Mutating an antibody Fv against a Phenylobacterium globin

The target is a globin, possibly a single domain of it, from an unclassified Phenylobacterium: MSDLVAQSLEAVAEKVGDPGSRIYARLFAAFPDMEPLFWRDASGSIRGEMLAVAFQCLLDLDGAYAENFIRAERLNHDGFGVDPVAFQSFFPIVMETCREILADDWTGEMQTAWDQRLRRIAALTLGGA

The starting Fv, with heavy (HC) and light (LC) chains each numbered sequentially: VH: EVQLQQSGAELVKPGASVKLSCTASGFVSIFEFIHWVKQRPEQGLEWIGRIYLYNGETKYDPKFQGKATITADTSSNTAYLQLSSLTSEDTAVYYCARGDLMEYWGQGTTLTVSS VL: DIVLTQSQKFMSTSVGDRVSVTCKASQNVDHLFAWYQQKPGQSPKALIYSVSTRHSGVPDRFTGSGSGTDFTLTISNVQSEDLAEYFCQQNNYFPFTFGGGTKLEIK

This is the structural model for those sequences.
Amino acid sequence: MSDLVAQSLEAVAEKVGDPGSRIYARLFAAFPDMEPLFWRDASGSIRGEMLAVAFQCLLDLDGAYAENFIRAERLNHDGFGVDPVAFQSFFPIVMETCREILADDWTGEMQTAWDQRLRRIAALTLGGA
Amino acid sequence: EVQLQQSGAELVKPGASVKLSCTASGFVSIFEFIHWVKQRPEQGLEWIGRIYLYNGETKYDPKFQGKATITADTSSNTAYLQLSSLTSEDTAVYYCARGDLMEYWGQGTTLTVSS
Amino acid sequence: DIVLTQSQKFMSTSVGDRVSVTCKASQNVDHLFAWYQQKPGQSPKALIYSVSTRHSGVPDRFTGSGSGTDFTLTISNVQSEDLAEYFCQQNNYFPFTFGGGTKLEIK
Repeated sequence: MSDLVAQSLEAVAEKVGDPGSRIYARLFAAFPDMEPLFWRDASGSIRGEMLAVAFQCLLDLDGAYAENFIRAERLNHDGFGVDPVAFQSFFPIVMETCREILADDWTGEMQTAWDQRLRRIAALTLGGA
Repeated sequence: EVQLQQSGAELVKPGASVKLSCTASGFVSIFEFIHWVKQRPEQGLEWIGRIYLYNGETKYDPKFQGKATITADTSSNTAYLQLSSLTSEDTAVYYCARGDLMEYWGQGTTLTVSS
Repeated sequence: DIVLTQSQKFMSTSVGDRVSVTCKASQNVDHLFAWYQQKPGQSPKALIYSVSTRHSGVPDRFTGSGSGTDFTLTISNVQSEDLAEYFCQQNNYFPFTFGGGTKLEIK
């Protein structure tokens, strides 16, 4: 009940199953410079791993774990040359994808919960920005 | 739903500057882009640039570098487009659009630059 | 800049018809391609993104297709309210660019 981010992700899964292809379509539409970074990902396993980590960060209500994990992941992506601004935008892309999929089922309470969650994540990913 | 309300029509003289506004309401998040788009009757739609509300980061079409300045005030959910050194070429309707796919559009602001 | 060409500036059709609006990109834009509708006196409305995915609330009679450089918006069973100008857009390369528009008139 109180975790509307988790509830919205569950609702998305029930409507469309795995939203991964829509998430990456939206990501590349917003940040076309990111698409070439995945050219080595022939099997799609890197995209799948990134998405799984992103979901863990969004679903982890244990704030301290999420904060430490996101800081470690930011350092890892900086090592691959990923633009920090593009990386920090990945989580809002997930929100926008969920909002579009849920359509009329998206509520103001969901929007508030997502905004609060994204502020916490952004503070960890934008700490050096 | 997201609603975008733009400032009213402007009639200005060449050489002046103008600042147009776009205020969002409804399902609003600072983790979204606001884009500005120019439309002239015979020239179609031109993307000017965008701003990421959370951190103020902007990106512009090079054609508008020096002409346009995009800013935002996150506390009021308002984005601004400032146009400088106005000429007749700047006469147009200016739209703001929100979202990564430019899903939500304001009603447009008509700017007329007339001597 | 990627140039998008909508070769037909004006098209005329009748209620119930099927009409296709075409758009050609100056280079491959992959599947990062969108369509917008602008009715007279109104702001643009997003119809389709990623070539063929309809935005929420867009009727099924609007379909998008194409790949690479050649893209099509098809309106089946045209209705009187489809009187509008239709713009293609690419978002694979900055700056994002739009086609010149195709005005659809209903007889």

All structures and outcomes here come from computation, not from experiment.

Would HC Glu103 to Asp make the binder better?

Result: Probably, yes, and this variant becomes the parent sequence. Both acids form a salt bridge with target Arg26 and sit near the like-charged target Glu96. The shorter side chain may let the Fv settle differently, since LC Tyr49 now meets target Ala25 and LC Ser56 meets target Glu100.

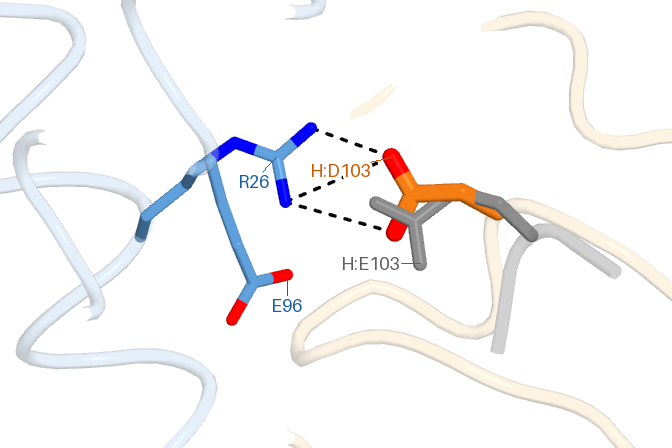
HC Glu103 (gray) to Asp (orange), with target Arg26 and Glu96 (blue). Throughout, dashed lines are the polar contacts of just the one model drawn; only those that persist from model to model count as bonds in the text.

Is the variant with HC Phe31 to Ile and LC Leu32 to Pro a weaker or stronger partner?

Result: Much weaker, the prediction says. HC Phe31 lay against target Pro92, Leu118, Arg119 and Ala122, and LC Leu32 against target Phe28; the variant cannot be placed reliably. Losing the ring or distorting a loop with proline could each be responsible.

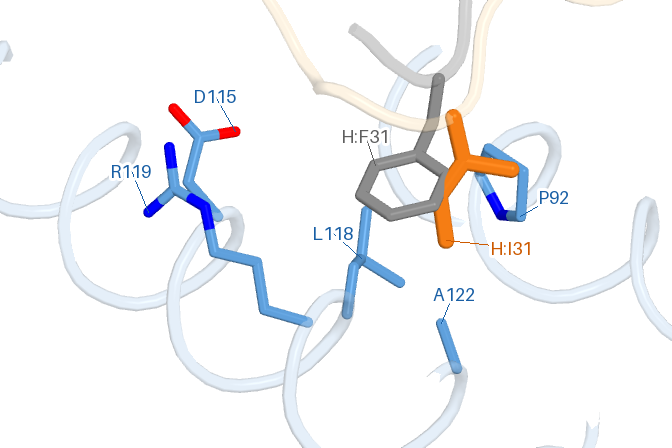
HC Phe31 to Ile, with target Pro92, Leu118, Arg119 and Ala122.

What does LC His55 to Phe do to affinity?

Result: Nothing meaningful; predicted affinity holds steady, and the parent sequence stays. Histidine grazes target Arg26 and Glu100, while phenylalanine rests against that glutamate, apparently for little gain.

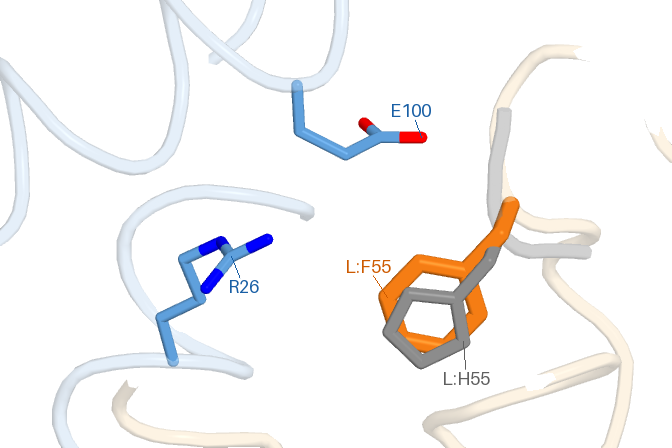
LC His55 to Phe, with target Arg26 and Glu100.

Would HC Tyr54 to Phe, LC His55 to Phe and LC Asn91 to Ser together improve the binder?

Result: Probably, yes, and all three join the parent sequence. HC Phe54 still touches target Ala122, LC Ser91 still touches target Ala29, and LC Phe55 leans on target Glu100. That last mutation did little alone, so the gain presumably comes from the others or the combination.

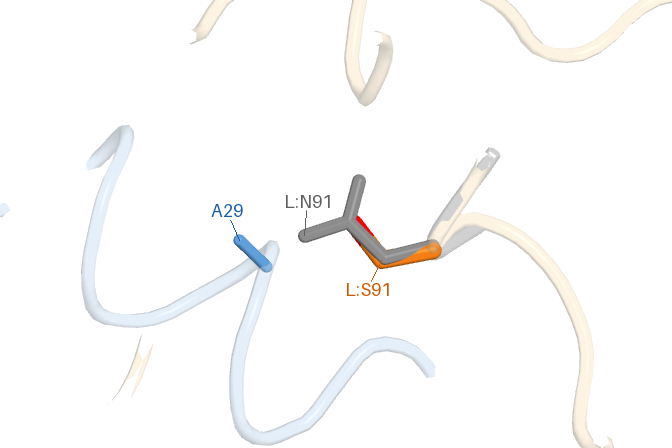
LC Asn91 to Ser, with target Ala29.

Do HC Tyr52 to Phe and HC Leu101 to Gln make a weaker or stronger partner?

Result: Far weaker, as modelled. HC Phe52 closes on target Pro92, and glutamine, like leucine, lies against target Arg26. Next door, HC Asp100 gains a salt bridge to that arginine but leaves target Ala30. A polar replacement for leucine may unsettle this loop, though neither mutation is tested alone.

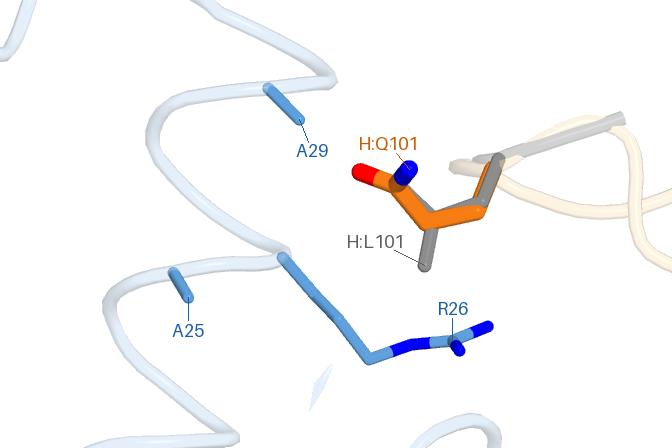
HC Leu101 to Gln, with target Ala25, Arg26 and Ala29.

What do HC Phe27 to Trp, HC Leu101 to Arg and LC Ser50 to Tyr do to affinity?

Result: They lower predicted affinity sharply. Tryptophan keeps target Trp106, Thr107 and Gly108 but loses target Gln111 and a backbone hydrogen bond to target Arg99. HC Arg101 pairs with target Glu100 yet brings positive charge near target Arg26, while LC Tyr50 reaches target Ala29. The whole Fv shifts, perhaps to accommodate the added bulk.

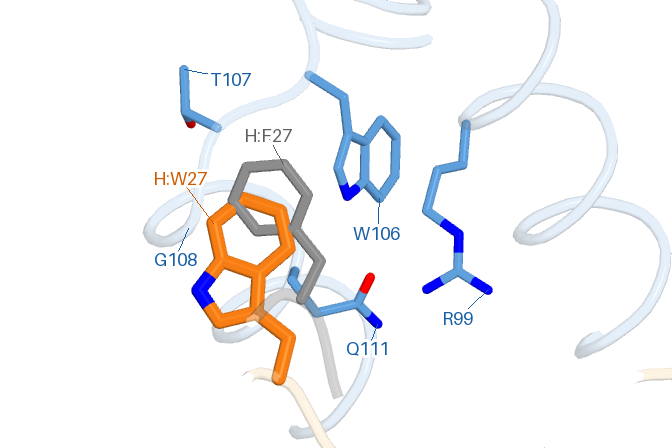
HC Phe27 to Trp, with target Arg99, Trp106 and Gln111.

Would HC Phe31 to Ile, LC Ser50 to Ile and LC Asn92 to Tyr make the binder better?

Result: Probably not; it looks much worse, and no dependable arrangement emerges. The original LC residues only brushed the target, whereas HC Phe31 covered target Pro92, Leu118 and Arg119. Suspicion again falls on losing that ring, without proof.

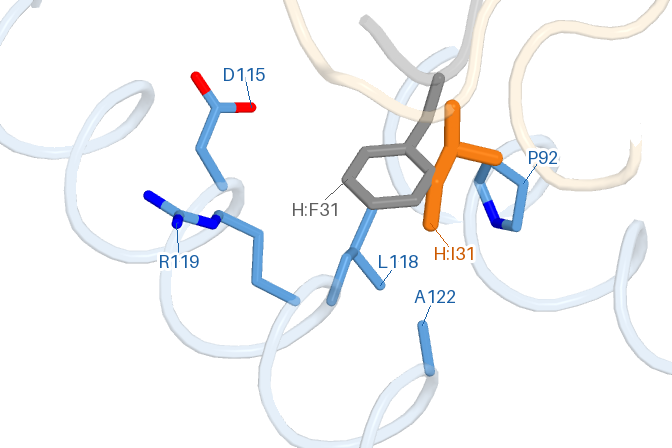
HC Phe31 to Ile, with target Pro92, Asp115, Leu118 and Arg119.

Is the variant with HC Phe33 to Gly, HC Arg50 to Leu and HC Tyr104 to Leu weaker or stronger?

Result: It is predicted to be far weaker, and its placement is uncertain. HC Phe33 met target Phe31, HC Arg50 hydrogen-bonded to the backbone of target Ala30, and HC Tyr104 skimmed target Arg99. Removing an aromatic contact and a hydrogen bond donor together plausibly costs too much.

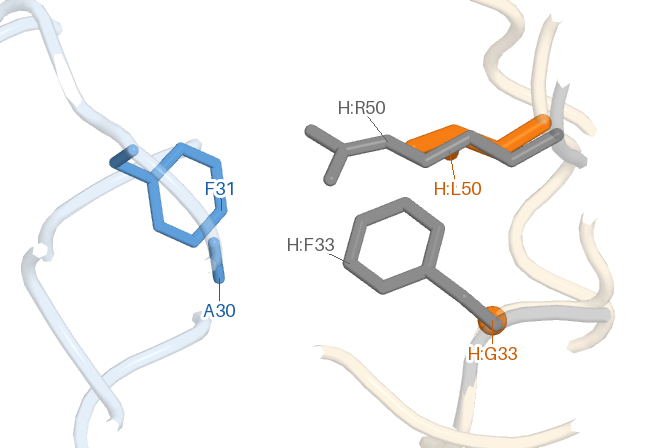
HC Phe33 to Gly and HC Arg50 to Leu, with target Ala30 and Phe31.

What do HC Asp103 to Pro and LC Leu32 to Phe do to affinity?

Result: They greatly lower computed affinity. Proline gives up the salt bridge to target Arg26 and finds no lasting contact; HC Asp100 takes up that arginine and leaves target Ala30. LC Phe32 keeps target Phe28 and Ala29 and adds target Glu35. The missing acid is a likely culprit, though the larger ring may contribute.

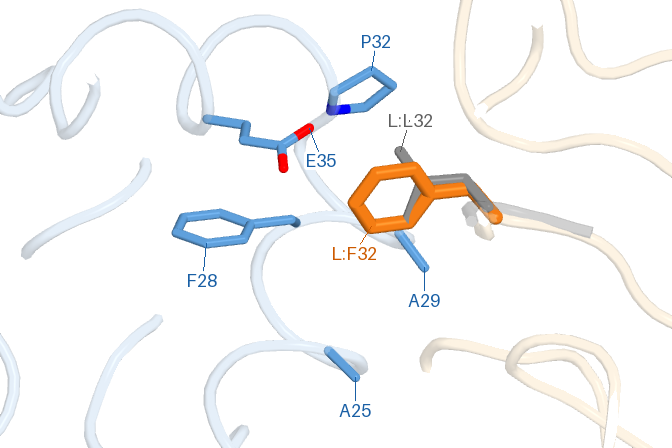
LC Leu32 to Phe, with target Phe28, Ala29 and Glu35.

Would HC Val28 to Leu, HC Asp100 to His and LC Asn92 to Val improve the binder?

Result: Probably not; it looks far worse. Histidine adds contact with target Phe31 and a hydrogen bond to target Glu96, while the other two remain peripheral. However, HC Phe27 loses target Arg99 and Trp106, and HC Glu32 loses target Met95. Local gains seem to be outweighed by losses elsewhere.

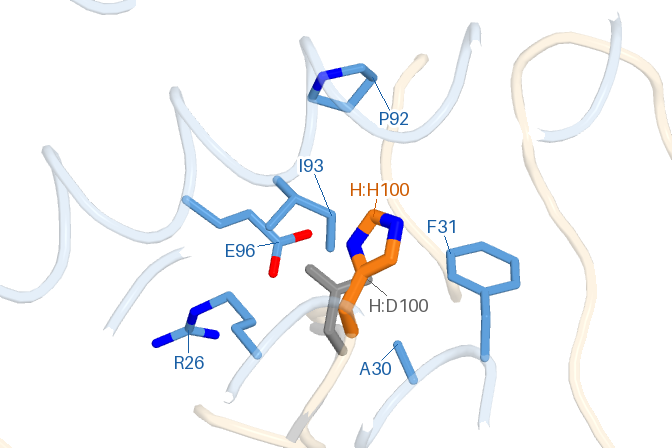
HC Asp100 to His, with target Ala30, Phe31, Ile93 and Glu96.

Is the LC Ser91 to Lys variant a weaker or stronger partner?

Result: Weaker, by prediction. Serine fits against target Ala29, whereas lysine only grazes it and target Pro32. A long, charged side chain probably suits this small nonpolar patch poorly.

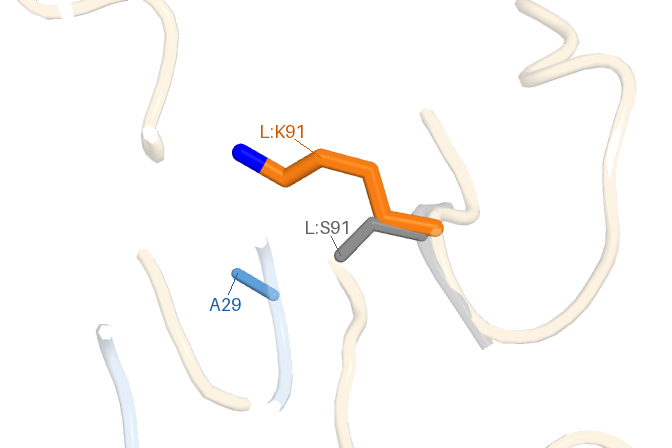
LC Ser91 to Lys, with target Ala29.

What do HC Asp100 to Ser and LC Tyr93 to Gln do to affinity?

Result: They raise predicted affinity, and both enter the parent sequence. Aspartate touched target Ala30 and Ile93 but held a negative charge beside target Glu96. Serine keeps the backbone hydrogen bond to that glutamate and adds hydrogen bonds to it and target Arg26. LC Gln93 brushes target Pro32, where tyrosine had no stable contact. Relieving repulsion with a small hydroxyl is a plausible explanation, but the mutations are not separated.

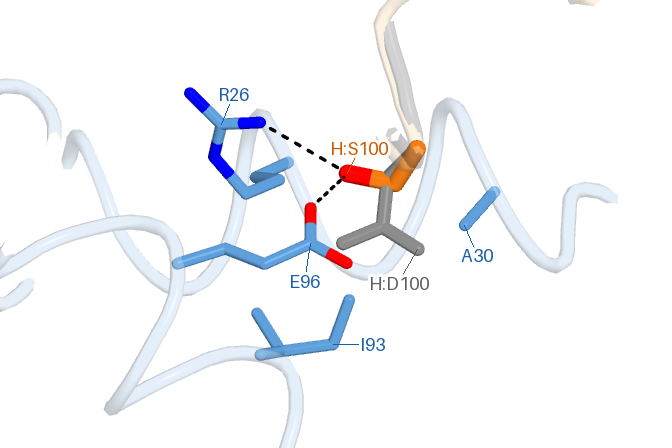
HC Asp100 to Ser, with target Arg26, Ala30, Ile93 and Glu96.

Would HC Ser100 to Thr, LC His31 to Glu and LC Asn92 to Ser make the binder better?

Result: Probably not; it looks unchanged, so none is kept. Threonine still bonds to target Glu96 but trades the hydrogen bond to target Arg26 for contact with target Ala29, Ala30 and Ile93, perhaps an even exchange. The two LC positions hardly engage the target before or after.

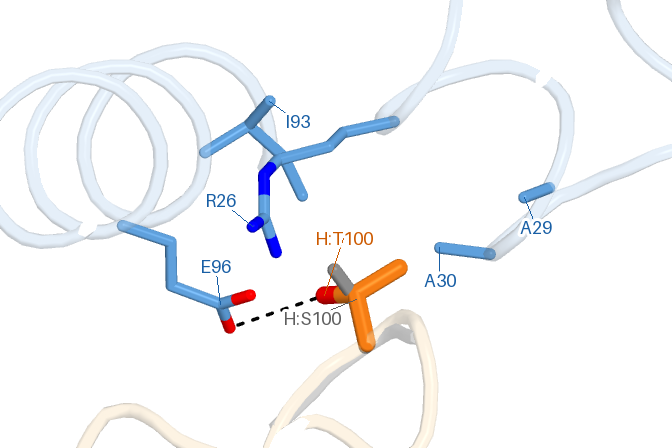
HC Ser100 to Thr, with target Arg26, Ala29, Ile93 and Glu96.

Do HC Phe54 to Tyr, HC Met102 to Phe and LC Asn92 to Ser make a weaker or stronger partner?

Result: Neither, as modelled, and the parent sequence stands. Either ring at HC position 54 rests on target Ala122, HC position 102 makes no persistent contact, and LC position 92 still just skims target Pro32.

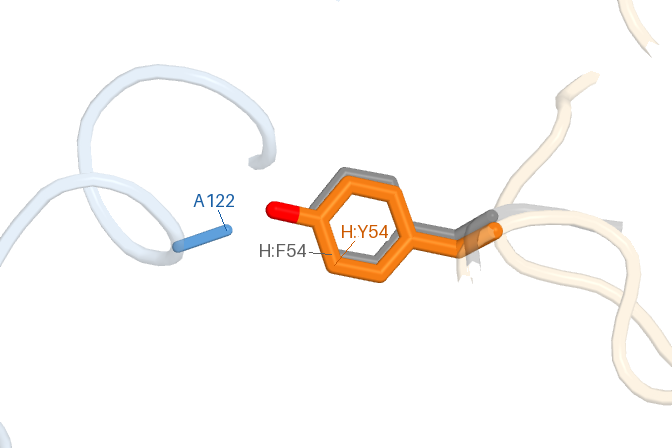
HC Phe54 to Tyr, with target Ala122.

What do HC Gly99 to Lys and LC Phe55 to Arg do to affinity?

Result: They lower expected affinity steeply. Glycine scarcely reached target Glu96; lysine presses against it and against the positive target Arg99. LC Arg55 abandons the ring's contact with target Glu100 and sits near target Arg26. Both mutations likely introduce repulsion.

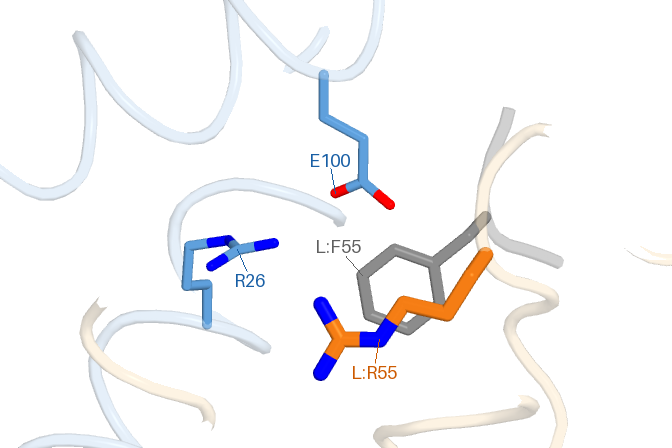
LC Phe55 to Arg, with target Arg26 and Glu100.

Would HC Phe27 to Ser, HC Ser100 to Glu and HC Asp103 to Phe improve the binder?

Result: Probably not; it looks much worse, with no trustworthy placement. The variant removes the ring lying on target Trp106, Thr107, Gly108 and Gln111, the hydroxyl bonded to target Glu96, and the acid paired with target Arg26. Any of these losses could matter.

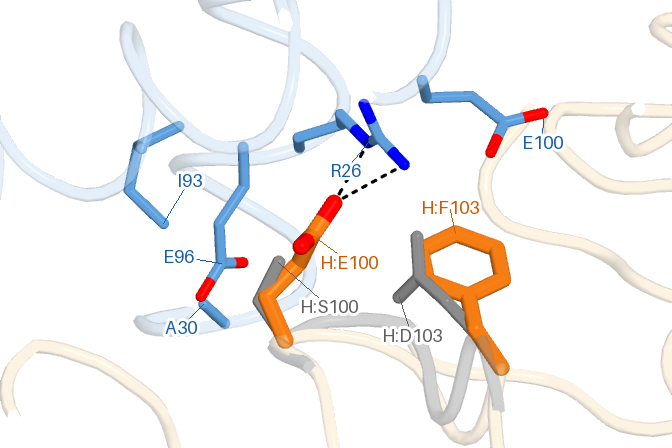
HC Ser100 to Glu and HC Asp103 to Phe, with target Arg26, Glu96 and Glu100.

The best design, predicted to be far better than the start, carries HC Tyr54 to Phe, Asp100 to Ser and Glu103 to Asp, with LC His55 to Phe, Asn91 to Ser and Tyr93 to Gln: VH: EVQLQQSGAELVKPGASVKLSCTASGFVSIFEFIHWVKQRPEQGLEWIGRIYLFNGETKYDPKFQGKATITADTSSNTAYLQLSSLTSEDTAVYYCARGSLMDYWGQGTTLTVSS VL: DIVLTQSQKFMSTSVGDRVSVTCKASQNVDHLFAWYQQKPGQSPKALIYSVSTRFSGVPDRFTGSGSGTDFTLTISNVQSEDLAEYFCQQSNQFPFTFGGGTKLEIK

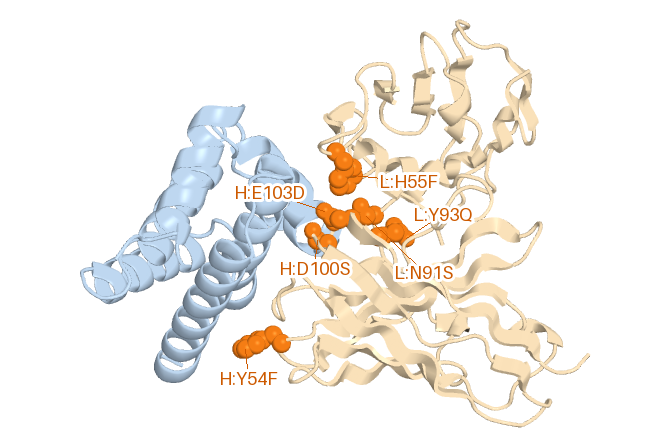
The final complex, with the target pale blue, the binder pale orange and mutated side chains as orange spheres.

What, then, does this target want? The predictions favor keeping phenylalanine at HC positions 27, 31 and 33, facing target Trp106, Leu118 and Phe31 respectively, and HC Arg50 bonded to the backbone of target Ala30. Around target Arg26 and Glu96, they favor a small hydroxyl at HC position 100, leucine at 101 and aspartate at 103. Small LC Ser91 suits target Ala29, while HC position 54 accepts phenylalanine or tyrosine.

They disfavor new positive charges beside target Arg26 or Arg99, lysine at LC position 91, prolines in the contact loops, and shrinking the aromatic anchors. Most of these lessons rest on combined mutations, so each position's share remains an inference.